A phenylalanine on a helix near the C-terminus is the only aromatic residue in this site on a PemK-like plasmid maintenance toxin from Pseudomonadota. Beside it lies a stretch of mostly aliphatic strand, with charged side chains around the rim. The binder is a 113-residue nanobody. All structures and binding effects here are computed rather than measured, so they may be mistaken.

Target sequence: MLPTEPKVGWVFRYSYLWHWQHLEGREEGDKDRPALVLAIVETTEDGTPAVRVLPVTHTPPSDPGDAIEIPPATKRRLGLDDERSWIVLTESNRFVWPGPDVRPIDTETGYLGPLPPALFEEIKRRFVELARGQRHRATARSE

Starting nanobody: QVQLQESGGGLVQPGGSLRLSCAASGTDIELNSMGWYRQAPGKERELVASILILGDTNYAESVEGRFTISRDNVKNTLYLQMNSLKPEDTAMYYCRDLDTRSWGQGTQVTVSS

Predicted starting complex, target first:
């Protein structure tokens, strides 16, 4: 099922478009992956929310400040694989929810589940620090 | 539980100023996208101003240049400074946490001679 409304702090499956793919003129990502709803970033006049989402990857960051590792217990609770995973802080996608790139999953909510609150607050804080240091790239997705 | 409490509304003459406050609990306004909405009699609620997680602000065209959204992260309080008020600004003003979709109770602003 598809998640009908954005849930800030929740993880879902999504065809994330990396910034380098965007710069090459691509409009679709290569595969679906876990992604985090970081924030609501706009509500249009008809009440439709726009969101900022962060990708999850198995690729360790070159700079430790560029990503936050998801703890193994959290990965198990979310039903993710047992390979190490990071939430990337240096880029995001922005789009009007839900858009064509959100992927259905077999859960009652359409989400994999929430992050622990303390982890999510740390992600938000480090994301803000990174963005204020101009080390963040946002990619707008077409509807 | 997110709770939002507006204050600072009142009666003011055209051209006057007011500062609305929204005290928040159960949410960290520094890290959430926040907004001010208003509803005039017989109209739908409309977005007036928003401040996003990175500090970017957005304003309705009708208030741009006259209203300023800001926040005090120590007090966990959102503000709306309203200058050069016009009769058209008369409405109930609401604070909203955009990330949790929580609303405050509203504070009335009335601009009339």
């Amino acid at each position: 099922m598809l998640p009908t409304e954005p849930k800030v702090g929740w993880v879902f499956r999504y065809s994330y478009l990396w910034h380098w793919q965007h710069l090459e003129g691509r409009e679709e990502g290569d595969k679906d992956r876990p992604a985090l709803v970081l924030a609501i970033v706009e509500t249009t006049e008809d009440g439709t929310p726009a969101v900022r989402v962060l990708p999850v990857t198995h690729t360790p960051p070159s700079d430790p400040g560029d990503a936050i590792e998801i703890p193994p217990a959290t990965k198990r609770r979310l039903g993710l694989d047992d390979e190490r995973s990071w939430i990337v802080l240096t880029e995001s996608n922005r789009f009007v929810w839900p858009g064509p790139d959100v992927r259905p999953i077999d859960t009652e909510t359409g989400y994999l589940g929430p992050l622990p609150p303390a982890l999510f607050e740390e992600i938000k804080r480090r994301f803000v620090e990174l963005a204020r240091g101009q080390r963040h790239r946002a990619t707008a997705r077409s509807e | 539980q997110v709770q939002l409490q507006e204050s600072g509304g009142g009666l003011v003459q055209p051209g006057g100023s007011l500062r609305l406050s929204c005290a928040a609990s159960g949410t960290d306004i520094e890290l959430n996208s926040m907004g001010w909405y208003r509803q005039a009699p017989g109209k739908e609620r409309e977005l007036v101003a928003s401040i996003l997680i990175l500090g970017d602000t957005n304003y309705a065209e009708s208030v741009e240049g006259r209203f300023t959204i800001s926040r005090d992260n120590v007090k966990n309080t959102l503000y709306l400074q309203m200058n050069s008020l016009k009769p058209e600004d008369t409405a109930m003003y609401y604070c909203r946490d955009l990330d949790t979709r929580s609303w405050g109770q509203g504070t009335q602003v009335t601009v009339s001679s």

Numbering is sequential along each chain, with no antibody scheme. At the start, CDR1 spans helix and strand: Asp28 forms a salt bridge with target Arg125, Leu31 rests on Lys124 and Arg125, Asn32 hydrogen-bonds to Lys124, and Ser33 to the backbone of Ile40. In CDR2, Leu52 touches target Val41, while Ile53 and Leu54 cover Phe127 and Val128. CDR3 brings Leu98 to target Ile40, Asp99 to Val8, Ala39 and the Ile40 backbone, and Arg101 to Glu5. Each mutant is built on and compared with the best design so far, called the template.

N32S, in CDR1, ranks about level with the template, which stays. Asn32 hydrogen-bonds to target Lys124, whereas the shorter serine only grazes it. The bond seems to be worth little, perhaps because water serves a lysine equally well.

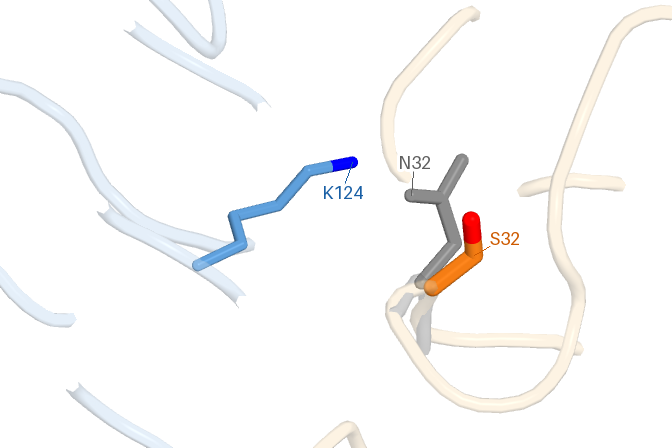
N32S beside target Lys124, with the old side chain in gray, the new one in orange and target residues in blue. These views use one predicted model apiece and draw its polar contacts as dashes; the text goes by what most predictions agree on, which may be fewer bonds.

D28T with R101A gives a predicted gain. In CDR1, Thr28 trades the salt bridge to target Arg125 for a hydrogen bond to Glu121. In CDR3, Ala101 gives up the arginine's packing and salt bridge with target Glu5, and elsewhere binder Ser33 now packs against Ile40. Neither salt bridge appears essential, and a neutral hydroxyl may suit the neighborhood of Glu121 better than a carboxylate, though the credit cannot be divided. Both replacements enter the template.

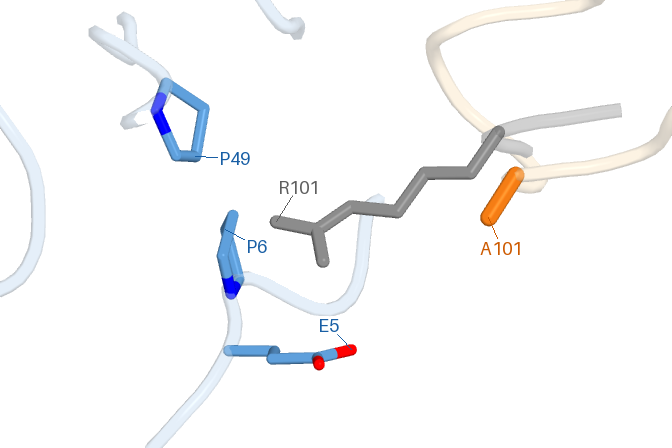
R101A with target Glu5, Pro6 and Pro49.

T28V, L52W, L98R and D99G together bring a large predicted loss. The mutant has no reliable docked arrangement, so only its old contacts are known. Valine cannot make Thr28's hydrogen bond to target Glu121, and glycine lacks the side chain that Asp99 sets against Val8. Arginine puts a charge where Leu98 meets target Ile40, and tryptophan adds considerable bulk by Val41. Any of these could be responsible.

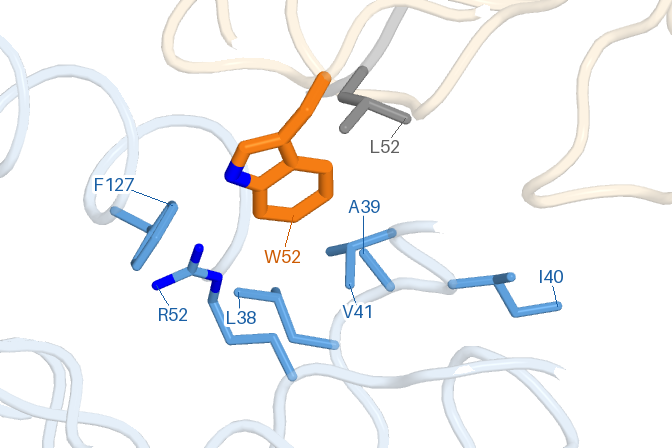
L52W with target Leu38, Ala39, Ile40, Val41, Arg52 and Phe127.

N32S, now on the updated template, again makes no appreciable difference to the ranking and is not kept. The hydrogen bond to target Lys124 fades to a glancing contact, as before. Binder Ser33 also stops packing on Ile40, and binder Arg71 comes near the like-charged target Arg132, with little apparent net cost.

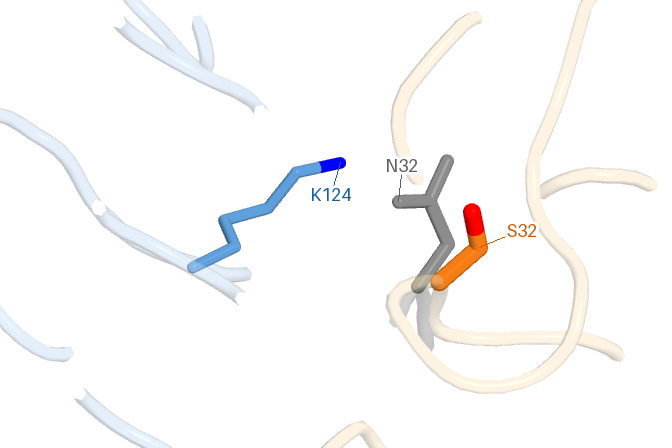
N32S with target Lys124.

I53V is predicted to weaken binding sharply. Ile53 in CDR2 nestles among target Ala39, Lys124, Phe127 and Val128, bridging strand and helix, but with valine the complex cannot be placed with confidence. Only one methyl group is gone, which suggests that this pocket needs reach as well as hydrophobicity.

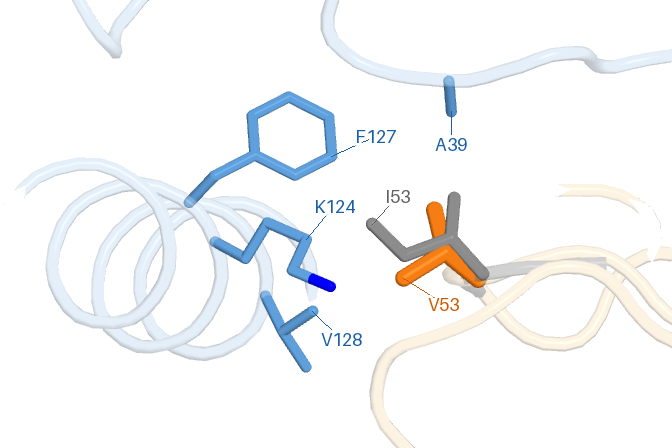
I53V among target Ala39, Lys124, Phe127 and Val128.

S33E is computed to be strongly unfavorable. Ser33 lies against target Ile40 and hydrogen-bonds to its backbone, while the glutamate mutant finds no convincing binding mode. A small hydroxyl can tuck in close to a strand, where a longer, charged side chain probably lacks both room and solvation.

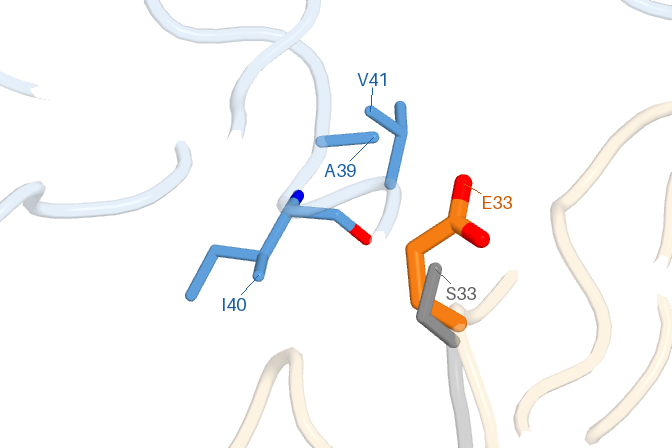
S33E beside target Ala39, Ile40 and Val41.

L52F is predicted to strengthen binding greatly and becomes the new template. Leucine at this CDR2 position touches only target Val41, whereas the phenyl ring extends across Ile40, Val41 and Glu42. The replacement is made alone, so the gain belongs to it, most likely because a flat ring buries more of the strand's surface.

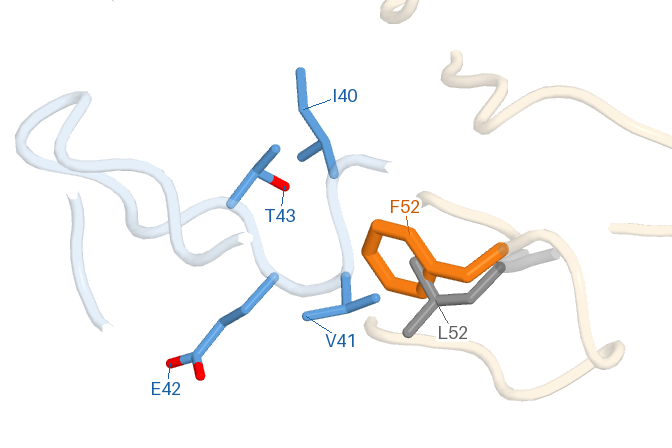
L52F with target Ile40, Val41, Glu42 and Thr43.

The mutant carrying T28G, F52L, I53Q and L54V ranks far worse. Its placement is uncertain, but what it disturbs is clear. Glycine removes the hydrogen bond to target Glu121, and leucine undoes the ring's coverage of the strand. Glutamine brings a polar amide to Phe127 and Val128, and valine shortens the side chain that reaches Ala131. The reversal at 52 would be expected to hurt even by itself.

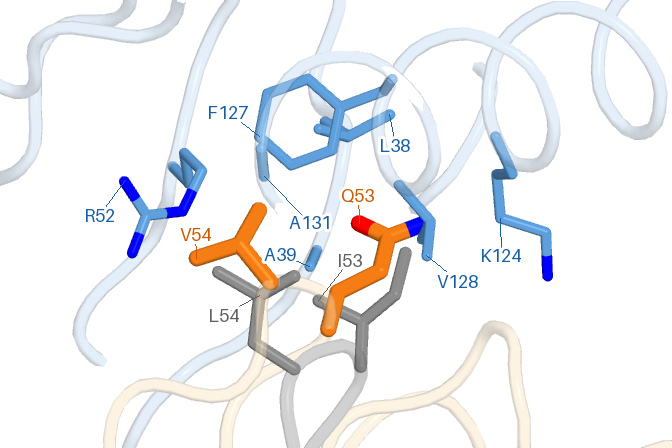
I53Q and L54V with target Leu38, Ala39, Arg52, Lys124, Phe127, Val128 and Ala131.

Pairing S33W with S50N is heavily disfavored by the calculation, and no dependable complex emerges. Ser50 in CDR2 has no lasting contact with the target, while Ser33 holds the Ile40 backbone. Tryptophan in that close spot is the likelier culprit, in keeping with the glutamate result, although Asn50 is never tested alone.

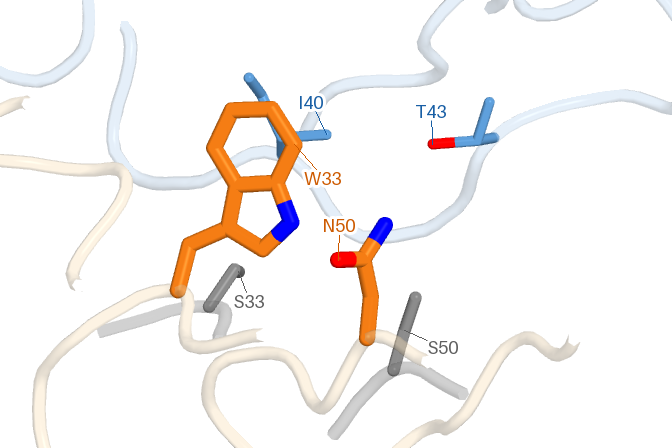
S33W and S50N with target Ile40 and Thr43.

For L31I with D99A, the result is a large predicted loss. This mutant still docks. Ile31 keeps target Lys124 and Arg125 but loses leucine's contact with Glu121, and Ala99 touches Val8 just as aspartate does. Binder Arg71 again approaches target Arg132, something an earlier mutant tolerates. These modest shifts do not explain so steep a drop.

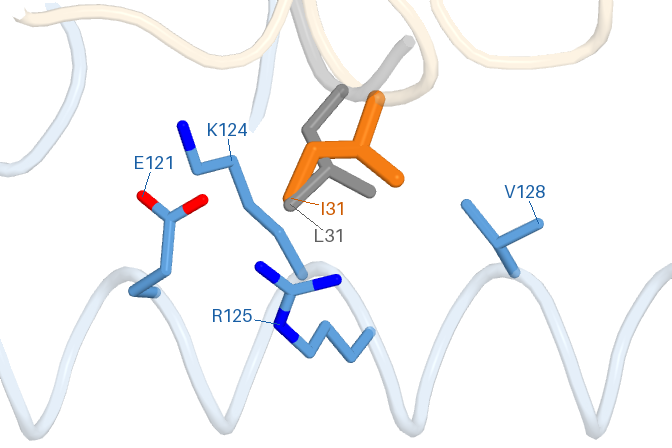
L31I with target Glu121, Lys124, Arg125 and Val128.

I29V, N32S, I53L and N58K in combination rank better. Leu53 keeps isoleucine's contacts with target Lys124, Phe127 and Val128 and also reaches Leu38 and Ala39. In CDR2, Asn58 hardly meets target Glu42, but Lys58 forms a salt bridge with it and a hydrogen bond to the Thr43 backbone. Position 29 stays clear of the target. Ser32 lets go of Lys124, while the backbone of binder Leu31 gains a hydrogen bond to that lysine. Fuller packing at 53 and charge pairing at 58 are the plausible sources of the gain, though neither is isolated. All four replacements carry forward.

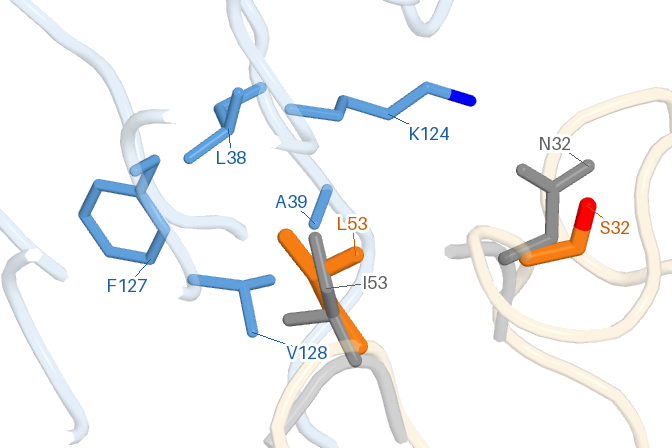
I53L and N32S with target Leu38, Ala39, Lys124, Phe127 and Val128.

S33R plus D99I is computed to be very unfavorable, with no trustworthy docking. Arginine displaces the small hydroxyl bonded to the target Ile40 backbone, and isoleucine replaces the aspartate beside Val8. Since acidic, aromatic and basic residues at 33 all appear in losing mutants, size looks like the common problem, but Ile99 may share the blame.

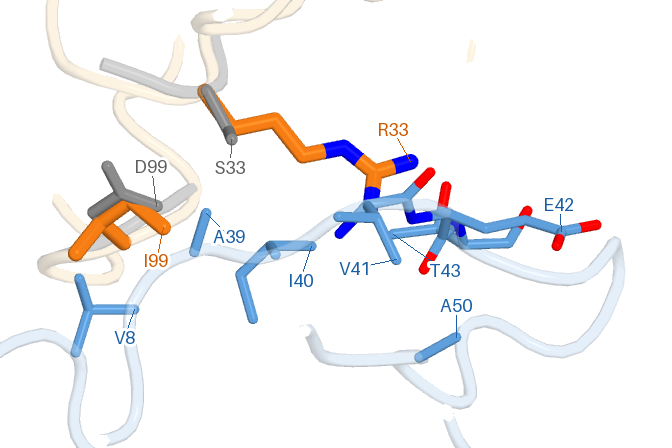
D99I and S33R, overlaid on the template's pose, with target Val8, Ala39, Ile40, Val41, Glu42, Thr43 and Ala50.

Combining F52N, L53D, L54F and L98S is predicted to weaken binding severely, and the model cannot settle on a complex. Asparagine and serine replace the hydrophobic side chains that flank target Ile40. Aspartate brings a charge to the pocket by Leu38 and Phe127, where shedding its water would be costly, and phenylalanine enlarges the residue facing Ala131. So much of the nonpolar core changes that no single cause can be named.

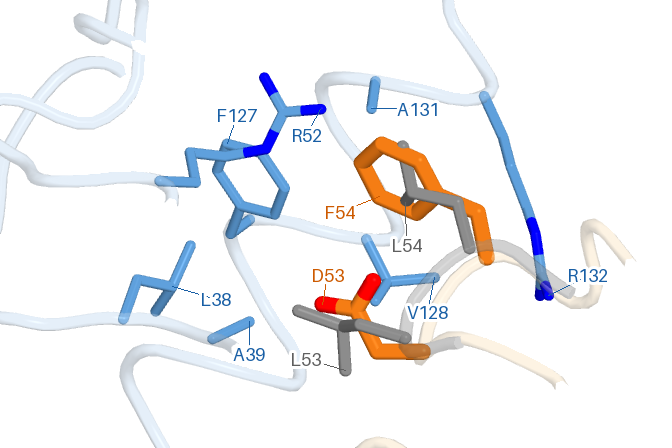
L53D and L54F, overlaid on the template's pose, with target Leu38, Ala39, Arg52, Phe127, Val128, Ala131 and Arg132.

D99P ranks far below the template. Proline packs against target Val8 just as aspartate does, so the contacts offer no explanation. Every mutant that replaces Asp99 fares poorly, and one possibility is that aspartate supports the shape of this short CDR3.

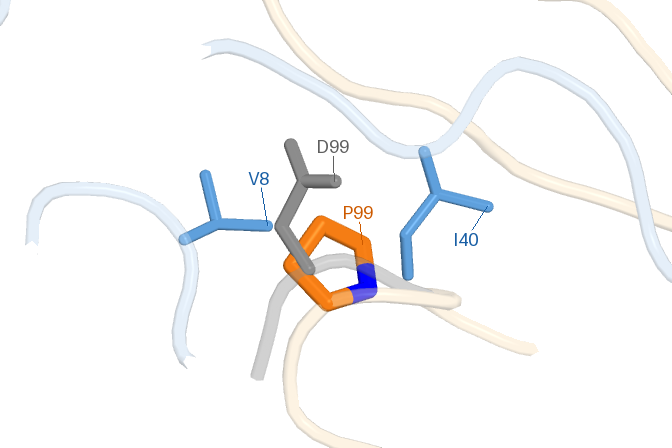
D99P with target Val8 and Ile40.

The calculation strongly disfavors T28S, E30R, F52G and L54Q together, and leaves their binding mode unresolved. Glu30 in CDR1 forms a salt bridge with target Arg125, so arginine there would swap attraction for repulsion. Glycine strips the ring from the strand, and glutamine makes the contact with Phe127 and Ala131 polar. Ser28 at least retains a hydroxyl that might reach Glu121, but its own effect is hidden.

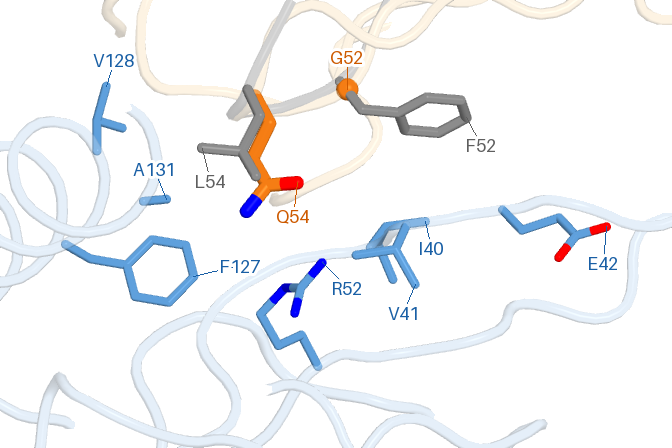
L54Q and F52G, overlaid on the template's pose, with target Ile40, Val41, Glu42, Arg52, Phe127, Val128 and Ala131.

With F52P comes a large predicted loss. Where phenylalanine covers target Ile40 through Glu42, proline only brushes Val41, and binder Leu54 slips off Val128. Binder Asp99 regains its hydrogen bond to the Ile40 backbone, which evidently does not compensate. Lost packing is the simplest reading, and proline may also distort CDR2.

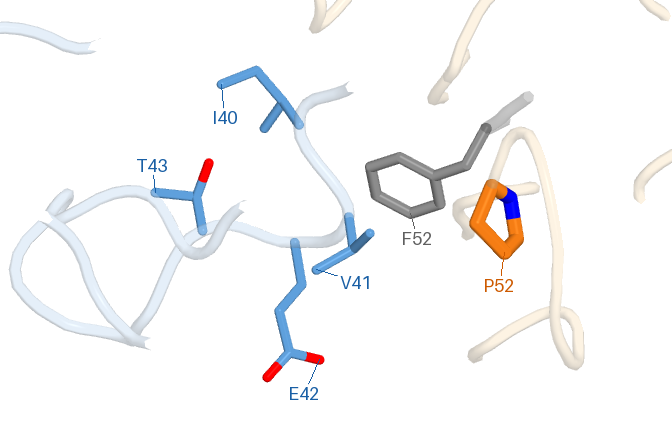
F52P with target Ile40, Val41, Glu42 and Thr43.

L54Y ranks much worse. Tyrosine keeps leucine's contacts with target Phe127 and Ala131 and adds a hydrogen bond to Arg52, but it no longer packs on Val128. A snug aliphatic fit against the helix appears to be worth more than a new polar bond at the edge.

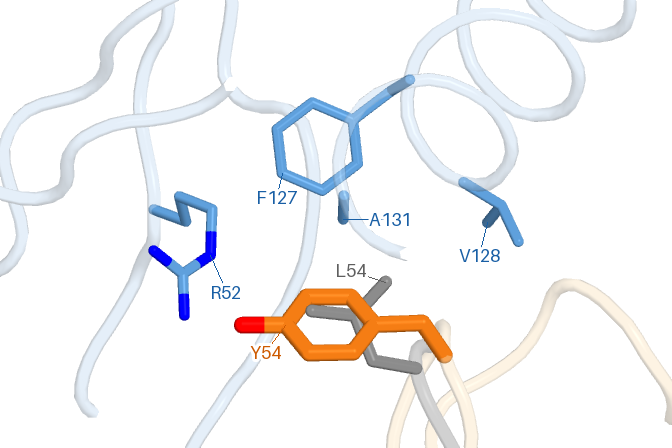
L54Y with target Arg52, Phe127, Val128 and Ala131.

The best design overall is therefore the last template, carrying D28T, I29V, N32S, L52F, I53L, N58K and R101A. It ranks far better than the starting nanobody, and its interface is predicted with confidence.

Final nanobody: QVQLQESGGGLVQPGGSLRLSCAASGTTVELSSMGWYRQAPGKERELVASIFLLGDTKYAESVEGRFTISRDNVKNTLYLQMNSLKPEDTAMYYCRDLDTASWGQGTQVTVSS

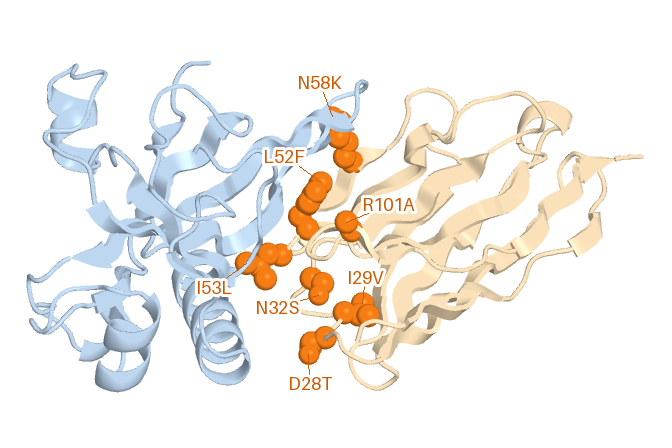
The final complex, with the target in pale blue, the binder in pale orange and side chains that differ from the start as orange spheres.

Against this target, the predictions favor a hydrophobic CDR2 fitted closely to both strand and helix. That means phenylalanine at 52 over target Ile40 to Glu42, leucine at 53 reaching between Leu38 and Phe127, and leucine at 54 on Phe127, Val128 and Ala131. They also favor keeping a small serine at 33 against the target backbone and aspartate at 99 by Val8. Leu31 on the helix and Leu98 on Ile40 complete the packing, although neither is tested alone.

Around that core, the favored design pairs binder Thr28 with target Glu121, Glu30 with Arg125, and Lys58 with Glu42, while the Asn32 hydrogen bond and the Arg101 salt bridge look dispensable. The calculations argue against shortening the side chains at 52 or 53, putting tyrosine at 54, adding bulk or charge at 33, or placing proline at 52 or 99. With less certainty, since the evidence comes from combined replacements, they also disfavor polar side chains in the hydrophobic core.